Substitutions in a minibinder against an Arthrobacter phage integrase domain

The target is the N-terminal SAM-like domain of a phage integrase from Arthrobacter: MDPADLPAAAPAINEVLARFLEHCCRGRQPVTVDRYLRINEHLKLFLETRGQDHVCAEDARWLAFERQFQPYGAFCRLLRADALLAALPEFLGGSWLMPHGVDCRVQASQSSRLVHWLICRGLVDFRRQQQDLVRFRAALDARQAK

The starting design is a helical minibinder of 75 residues: SEVERRLADIHQAFRLMRIYFVKDPDDAEELDQYQSEADRLMDEVSGESDAERIRELFDQLDELLDELIEKMRGR

This is the structural model for those sequences.
Amino acid sequence: MDPADLPAAAPAINEVLARFLEHCCRGRQPVTVDRYLRINEHLKLFLETRGQDHVCAEDARWLAFERQFQPYGAFCRLLRADALLAALPEFLGGSWLMPHGVDCRVQASQSSRLVHWLICRGLVDFRRQQQDLVRFRAALDARQAK
Amino acid sequence: SEVERRLADIHQAFRLMRIYFVKDPDDAEELDQYQSEADRLMDEVSGESDAERIRELFDQLDELLDELIEKMRGR
Repeated sequence: MDPADLPAAAPAINEVLARFLEHCCRGRQPVTVDRYLRINEHLKLFLETRGQDHVCAEDARWLAFERQFQPYGAFCRLLRADALLAALPEFLGGSWLMPHGVDCRVQASQSSRLVHWLICRGLVDFRRQQQDLVRFRAALDARQAK
Repeated sequence: SEVERRLADIHQAFRLMRIYFVKDPDDAEELDQYQSEADRLMDEVSGESDAERIRELFDQLDELLDELIEKMRGR
């Protein structure tokens, strides 16, 4: 059995997002697919820019070390769904809100579907990520109150 | 206390499952059945003073939660 056939560790955020997009885009009209892709690129930019503030010191140090050698996409290449979930509340507010009204609304709904999908795939769960799930729900609710 | 913290964590897990997984009345009914059994076990924990018995009750609560999560993920 070659190394490529061994069971893989938990997938990195890049793979997680690619799988999620395939799921979301199935059967959708081109304009909807383009919107999902645009929002996904915005999310990846956010994660590469702000994600380190939401992870433990060990992961932040690992990320900083990797960026000295290959900075492009380091967050999404190295980190997993738990880091993605931890960062999502900030993505939903402030300066990271999408400027176009439809994109902004779909930003929230796509993020909500992403979190639901992460739970269904067993990549996060109600016992290990309780606080992050509470924070994510609070961020969604805060958007709707406005 | 540790017991109070663990009970609160279990209550929160059920609240989160209801928020994230319940889409229709059948999901709500199934979660309600598990909630009822969990509530019975948590009431027993609250009235129990023996540490070994409390641990056994939490093991049963953990098994109940694991079963529910598995069922909800399979939908």

The site spans target residues Val115 to Arg137, on two helices and the loop between them. From the binder's first helix, Leu16, Met17, Tyr20 and Phe21 cover a largely hydrophobic patch around target Phe126. On its third helix, Asp62 and Asp66 form salt bridges with target Arg127. All structures and binding outcomes here are computed rather than measured.

The first mutant has glutamate in place of Tyr34, and its predicted affinity is higher than the starting design's. Neither side chain, on the binder's second helix, keeps contact with the target, so the interface does not explain the gain. This mutant becomes the current lead.

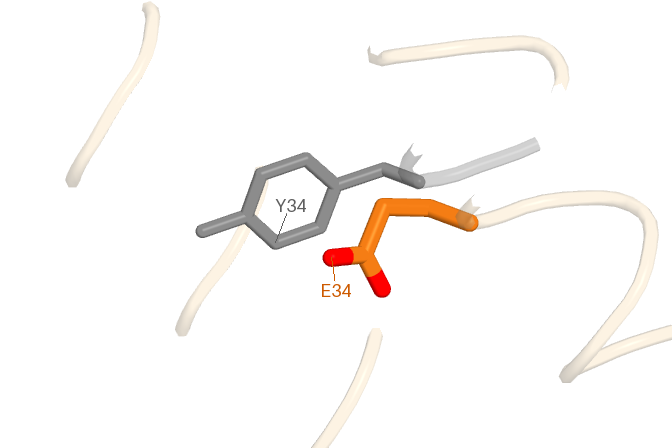
Glutamate (new, orange) in place of Tyr34 (old, gray), with no target residue (blue in other close-ups) near enough to draw. Throughout, dashed lines are the polar contacts of just the one model drawn; the discussion ignores those that don't recur across predictions.

Leucine in place of Phe21, with asparagine in place of Asp66, is predicted to boost binding. Phe21 touches target Ile119 and Phe126, whereas leucine keeps only Phe126. Asn66 trades the salt bridge to target Arg127 for a hydrogen bond, and binder Arg73 stops resting against target Cys120. These contacts offer no clear reason for the gain, and neither substitution can be credited alone. Both are carried forward.

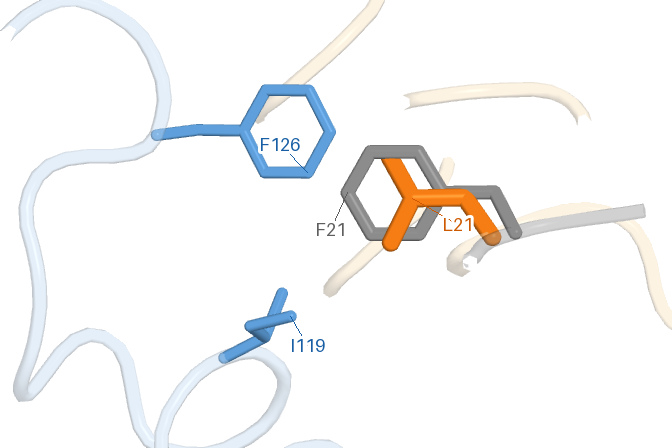
Leucine in place of Phe21, with target Ile119 and Phe126.

With histidine in place of Leu16 and valine in place of Tyr20, predicted binding is far weaker. In the current lead, Leu16 nestles among target Phe126, Gln130, Leu133 and Val134. Tyr20, a turn along the first helix, lies against target Val115, His116, Ile119, Phe126, Leu133 and Phe136 and hydrogen-bonds to the backbone of Leu133 and Arg137. The mutant cannot be placed reliably, perhaps because histidine is too polar and valine too short for this patch.

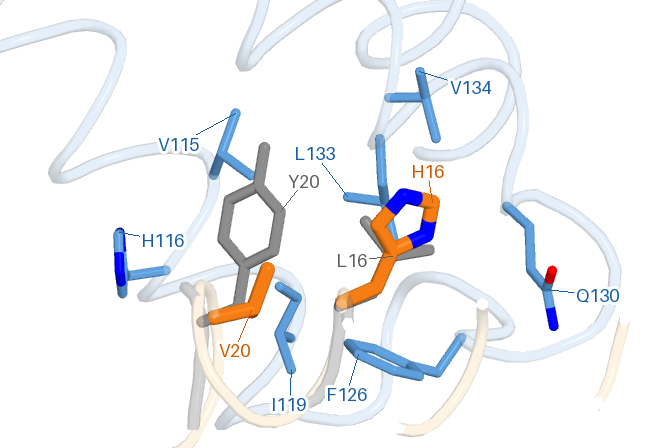
Valine in place of Tyr20 and histidine in place of Leu16, overlaid on the earlier pose, with target residues including Ile119, Phe126 and Leu133.

Alanine in place of His11, phenylalanine in place of Tyr20 and proline in place of Ala51 together lower predicted affinity. Binder positions 11 and 51 make no lasting target contact. Phe20 keeps much of the ring packing but loses target Phe126 and the hydrogen bonds to Leu133 and Arg137, while its backbone bonds to target His116. The missing hydroxyl may matter, although proline could also disturb the third helix.

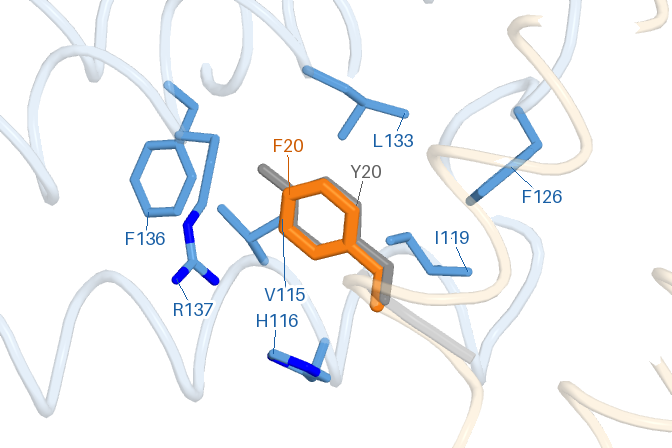
Phenylalanine in place of Tyr20, with target residues including His116, Phe126, Leu133 and Arg137.

Predicted affinity decreases sharply with glutamine in place of Leu16 and methionine in place of Leu65. In the current lead, Leu16 sits on the hydrophobic patch and Leu65 leans on target Arg127, but the mutant has no dependable bound structure. Burying a polar amide is a plausible cost, consistent with the histidine mutant, though neither isolates position 16.

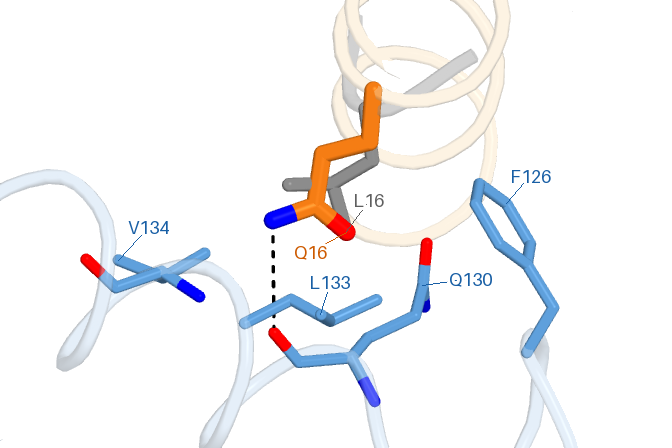
Glutamine in place of Leu16, with target Phe126, Gln130, Leu133 and Val134.

A mutant with alanine in place of Glu29, glutamate in place of Asp39 and threonine in place of Gly74 has stronger predicted binding. None of these positions steadily touches the target, before or after. Alanine and glutamate favor helices and might stabilize the second helix, but the contacts supply no explanation. All three substitutions join the current lead.

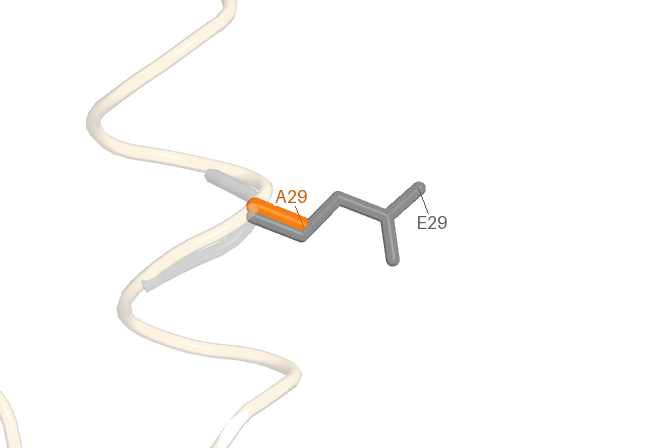
Alanine in place of Glu29, with no target residue close enough to show.

Serine in place of Asp9, with valine in place of Leu21, is predicted to diminish binding. Ser9 keeps the backbone hydrogen bond to target Gln130 and adds a side-chain bond, and Val21 still meets target Phe126. Neighboring binder Tyr20 gains a bond to the backbone of target Arg137 but loses Phe126. The shorter, beta-branched valine may alter how this end of the first helix sits, though the serine could also contribute.

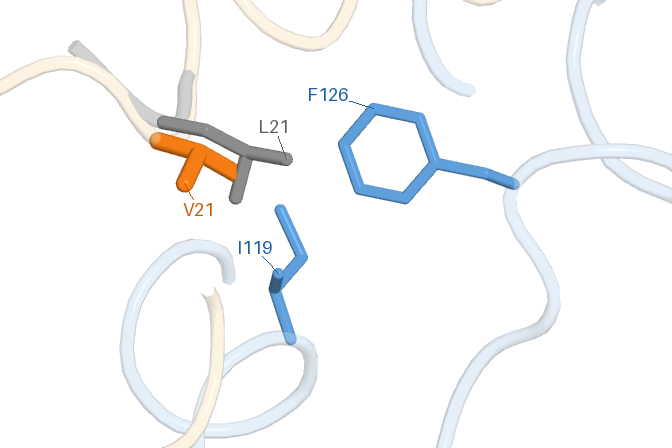
Valine in place of Leu21, with target Ile119 and Phe126.

Threonine in place of Ala13, lysine in place of Tyr20 and alanine in place of Arg73 give a much lower predicted affinity. The binder adopts a different pose. Thr13 and Lys20 both meet target Cys120, whereas Ala13 only grazes target Phe126, Arg127 and Gln130. Position 73 moves from target Ile119, Cys120 and Gly122 to Phe126 and Gln130. A charged lysine probably cannot fill the tyrosine's hydrophobic niche, but its effect is not isolated.

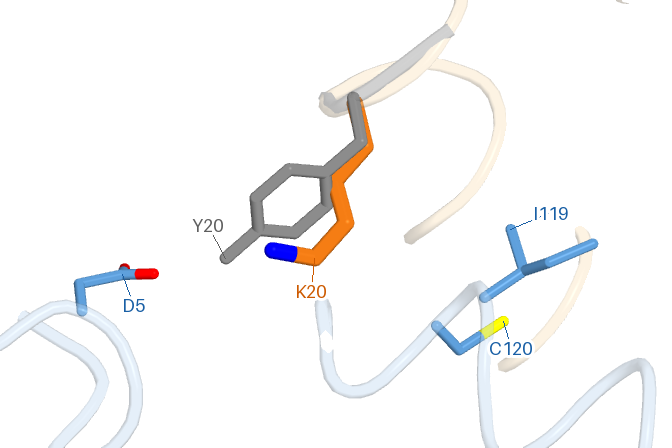
Lysine in place of Tyr20, with the old binder overlaid on the new pose and target Asp5, Ile119 and Cys120 drawn.

Leucine in place of Met72 leaves predicted affinity about the same. This third-helix position has no persistent target contact with either side chain. Binder Gln12 loses its packing against target Gln130, at no evident cost. The current lead keeps methionine.

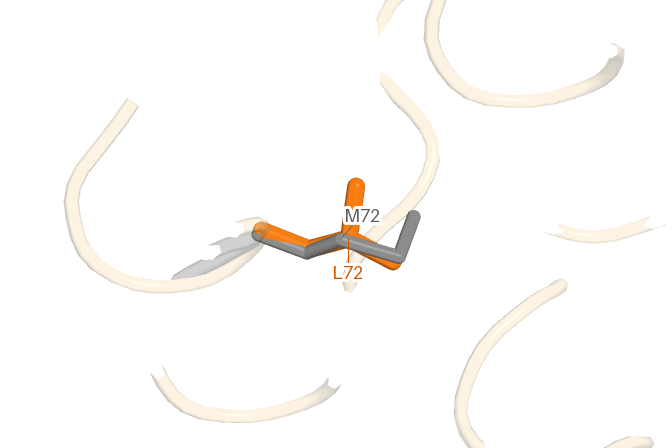
Leucine in place of Met72, with no target residue in drawing range.

With valine in place of Gln12 and proline in place of Ile19, predicted affinity is far lower. In the current lead, Gln12 touches target Gln130 and Val134, and Ile19 lies along target Arg137. No trustworthy pose emerges for the mutant. Proline lacks the backbone amide hydrogen that a helix needs and may distort the turn beside binder Tyr20, although valine could share the blame.

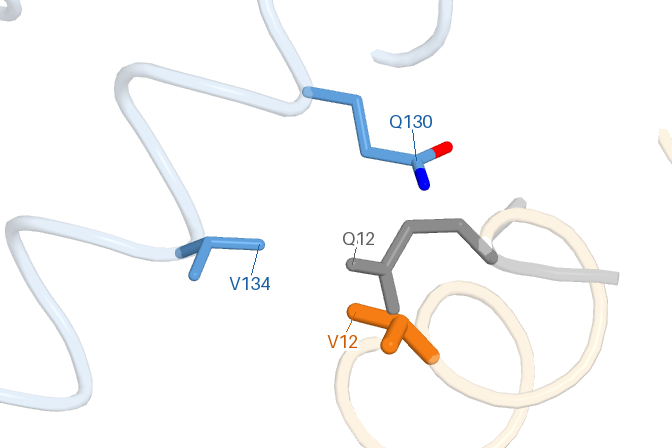
Valine in place of Gln12, with target Gln130 and Val134.

Glutamine in place of Asp9 and tryptophan in place of Asp62 are predicted to diminish binding greatly. The aspartates' backbone hydrogen bond to target Gln130 and salt bridge to target Arg127 disappear as the binder shifts. Both new residues meet the target's own Trp62, and the binder's tryptophan also reaches target Arg61 and Phe65. Binder Tyr20 loses target His116 and Phe126, suggesting that the new contacts come at the expense of the main patch.

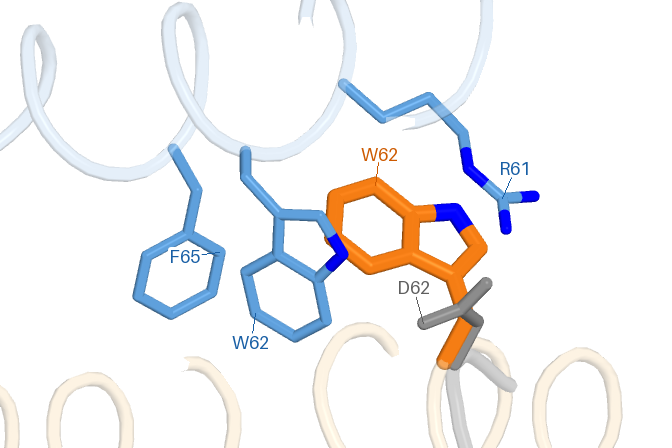
Tryptophan in place of binder Asp62, with the old binder overlaid on the new pose and target Arg61, Trp62 and Phe65 drawn.

Predicted binding is essentially unchanged by isoleucine in place of Leu61. Neither isomer engages the target from this spot on the binder's third helix, and the substitution is not kept.

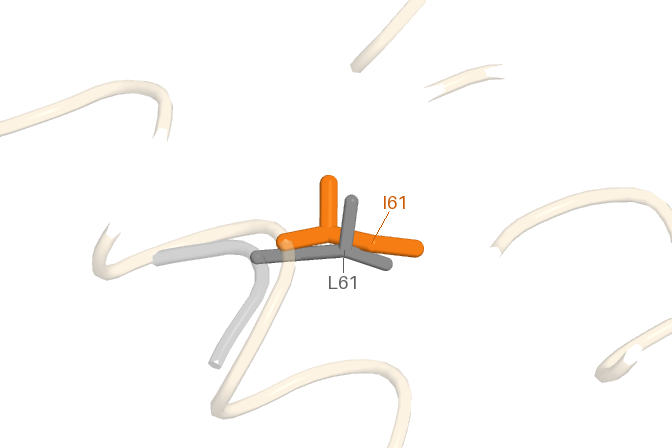
Isoleucine in place of Leu61, with no target residue near enough to appear.

Alanine in place of Ser36 makes little difference to predicted affinity. Both are small residues without stable target contact on the binder's second helix. The current lead retains serine.

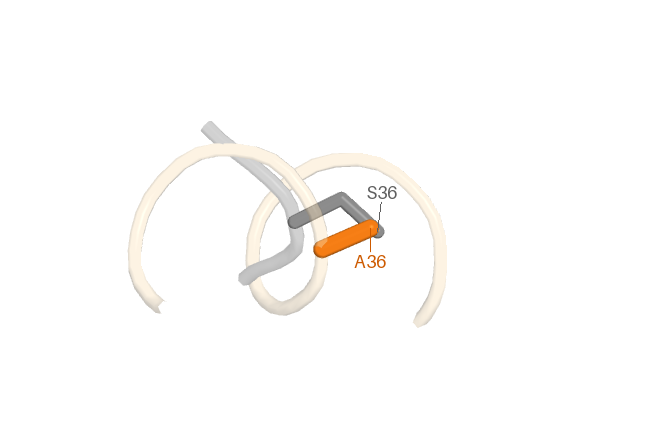
Alanine in place of Ser36, too far from the target for its residues to be drawn.

With glutamate in place of Asp9, predicted affinity holds roughly level. The backbone hydrogen bond to target Gln130 remains, and the longer side chain adds packing and a hydrogen bond there, plus a salt bridge to target Arg127. The cost of ordering and desolvating a flexible charged group may cancel these gains. Asp9 stays.

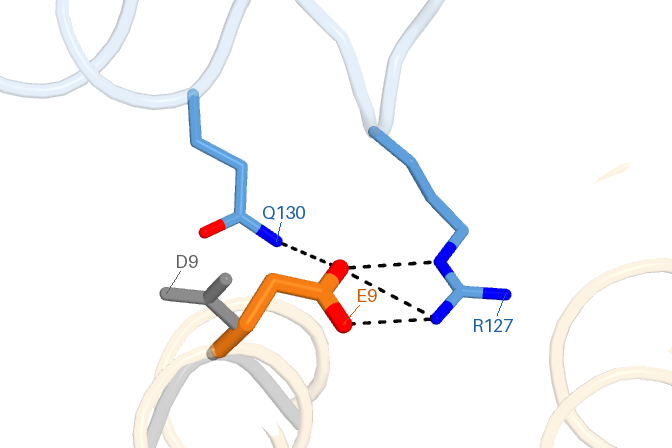
Glutamate in place of Asp9, with target Arg127 and Gln130.

Glutamate in place of Leu65 weakens predicted binding. Like leucine, it rests against target Arg127, and it adds a salt bridge. However, binder Gln12 loses its packing with target Gln130, as does binder Arg73 with target Gly122. A nonpolar side chain may better suit the arginine's aliphatic stem, particularly with binder Asp62 already supplying a negative charge nearby.

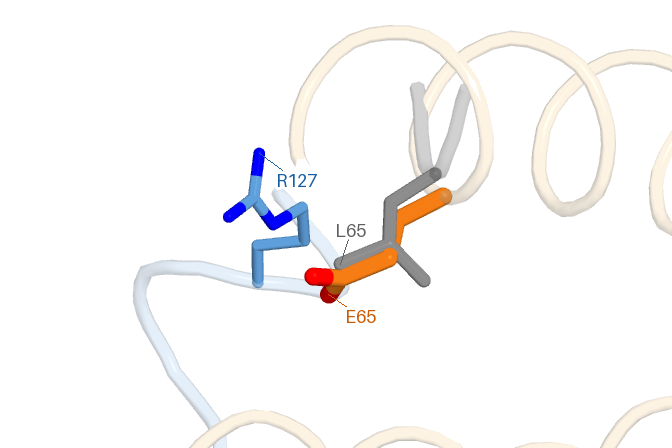
Glutamate in place of Leu65, with target Arg127.

Predicted affinity decreases with valine in place of Ile19 and tyrosine in place of Leu65. Each keeps its target partner, Arg137 and Arg127 respectively, but other contacts rearrange. Among the gains, binder Leu21 reaches target Ile119, while the losses include the hydrogen bond from binder Asn66 to Arg127 and the packing of binder Tyr20 against target His116. Either change in side-chain size could unsettle the fit.

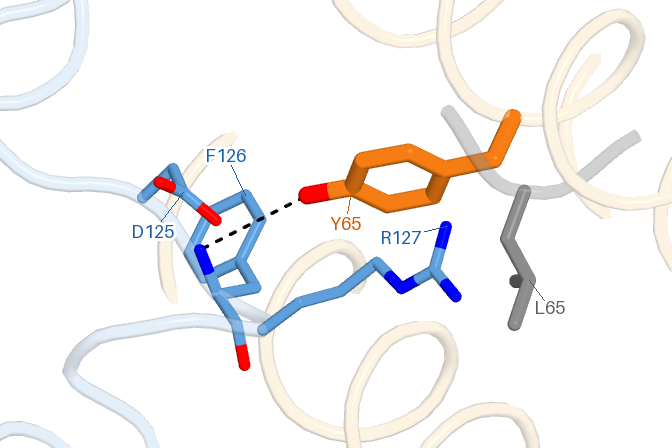
Tyrosine in place of Leu65, with target Asp125, Phe126 and Arg127.

Methionine in place of Leu21, asparagine in place of Asp62 and glycine in place of Arg73 make predicted binding much weaker. Met21 adds contact with target Ile119, but Asn62 reduces the salt bridge with target Arg127 to a hydrogen bond. Gly73 merely brushes target Cys120, giving up the arginine's packing and hydrogen bond. Binder Leu16 and Tyr20 also lose some contacts. Loosening the third helix's hold may disturb the whole interface, though the substitutions cannot be separated.

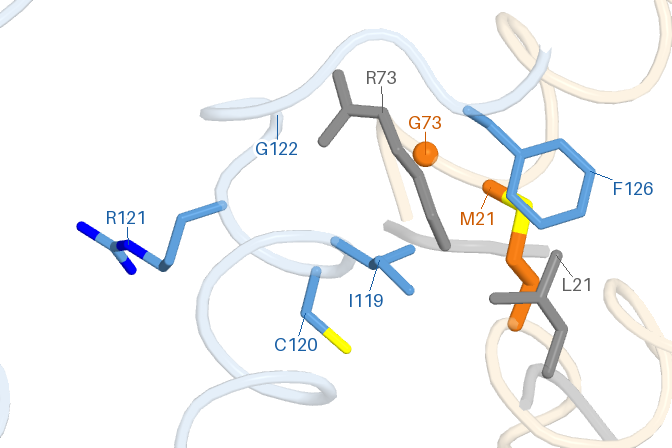
Glycine in place of Arg73 and methionine in place of Leu21, with target Ile119, Cys120, Arg121, Gly122 and Phe126.

The best design overall carries Leu21, Ala29, Glu34, Glu39, Asn66 and Thr74, and has a confidently modelled interface and far higher predicted affinity than the start: SEVERRLADIHQAFRLMRIYLVKDPDDAAELDQEQSEAERLMDEVSGESDAERIRELFDQLDELLNELIEKMRTR

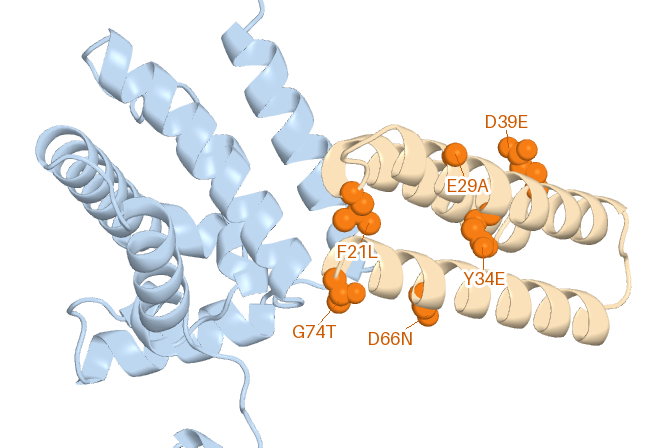
The final complex, with the target pale blue, the binder pale orange and side chains that differ from the start as orange spheres.

The predictions favor a first helix that covers the patch around target Phe126, with nonpolar Leu16 and the ring and hydroxyl of Tyr20 flanked by Gln12, Met17, Ile19 and Leu21. On the third helix, they favor surrounding target Arg127 with acidic Asp62, hydrogen-bonding Asn66 and aliphatic Leu65 and Ile69, while the long Arg73 reaches the backbone of target Cys120. Positions outside the interface also deserve attention, as Glu34 shows.

Most of these preferences are inferred from combined substitutions. With that caution, the predictions argue against polar residues at binder position 16, small or charged ones at 20, proline at 19, a bulky or neutral residue at 62, glutamate at 65 and shortening Arg73. Extra salt bridges to target Arg127, from position 9 or 65, bring no predicted gain.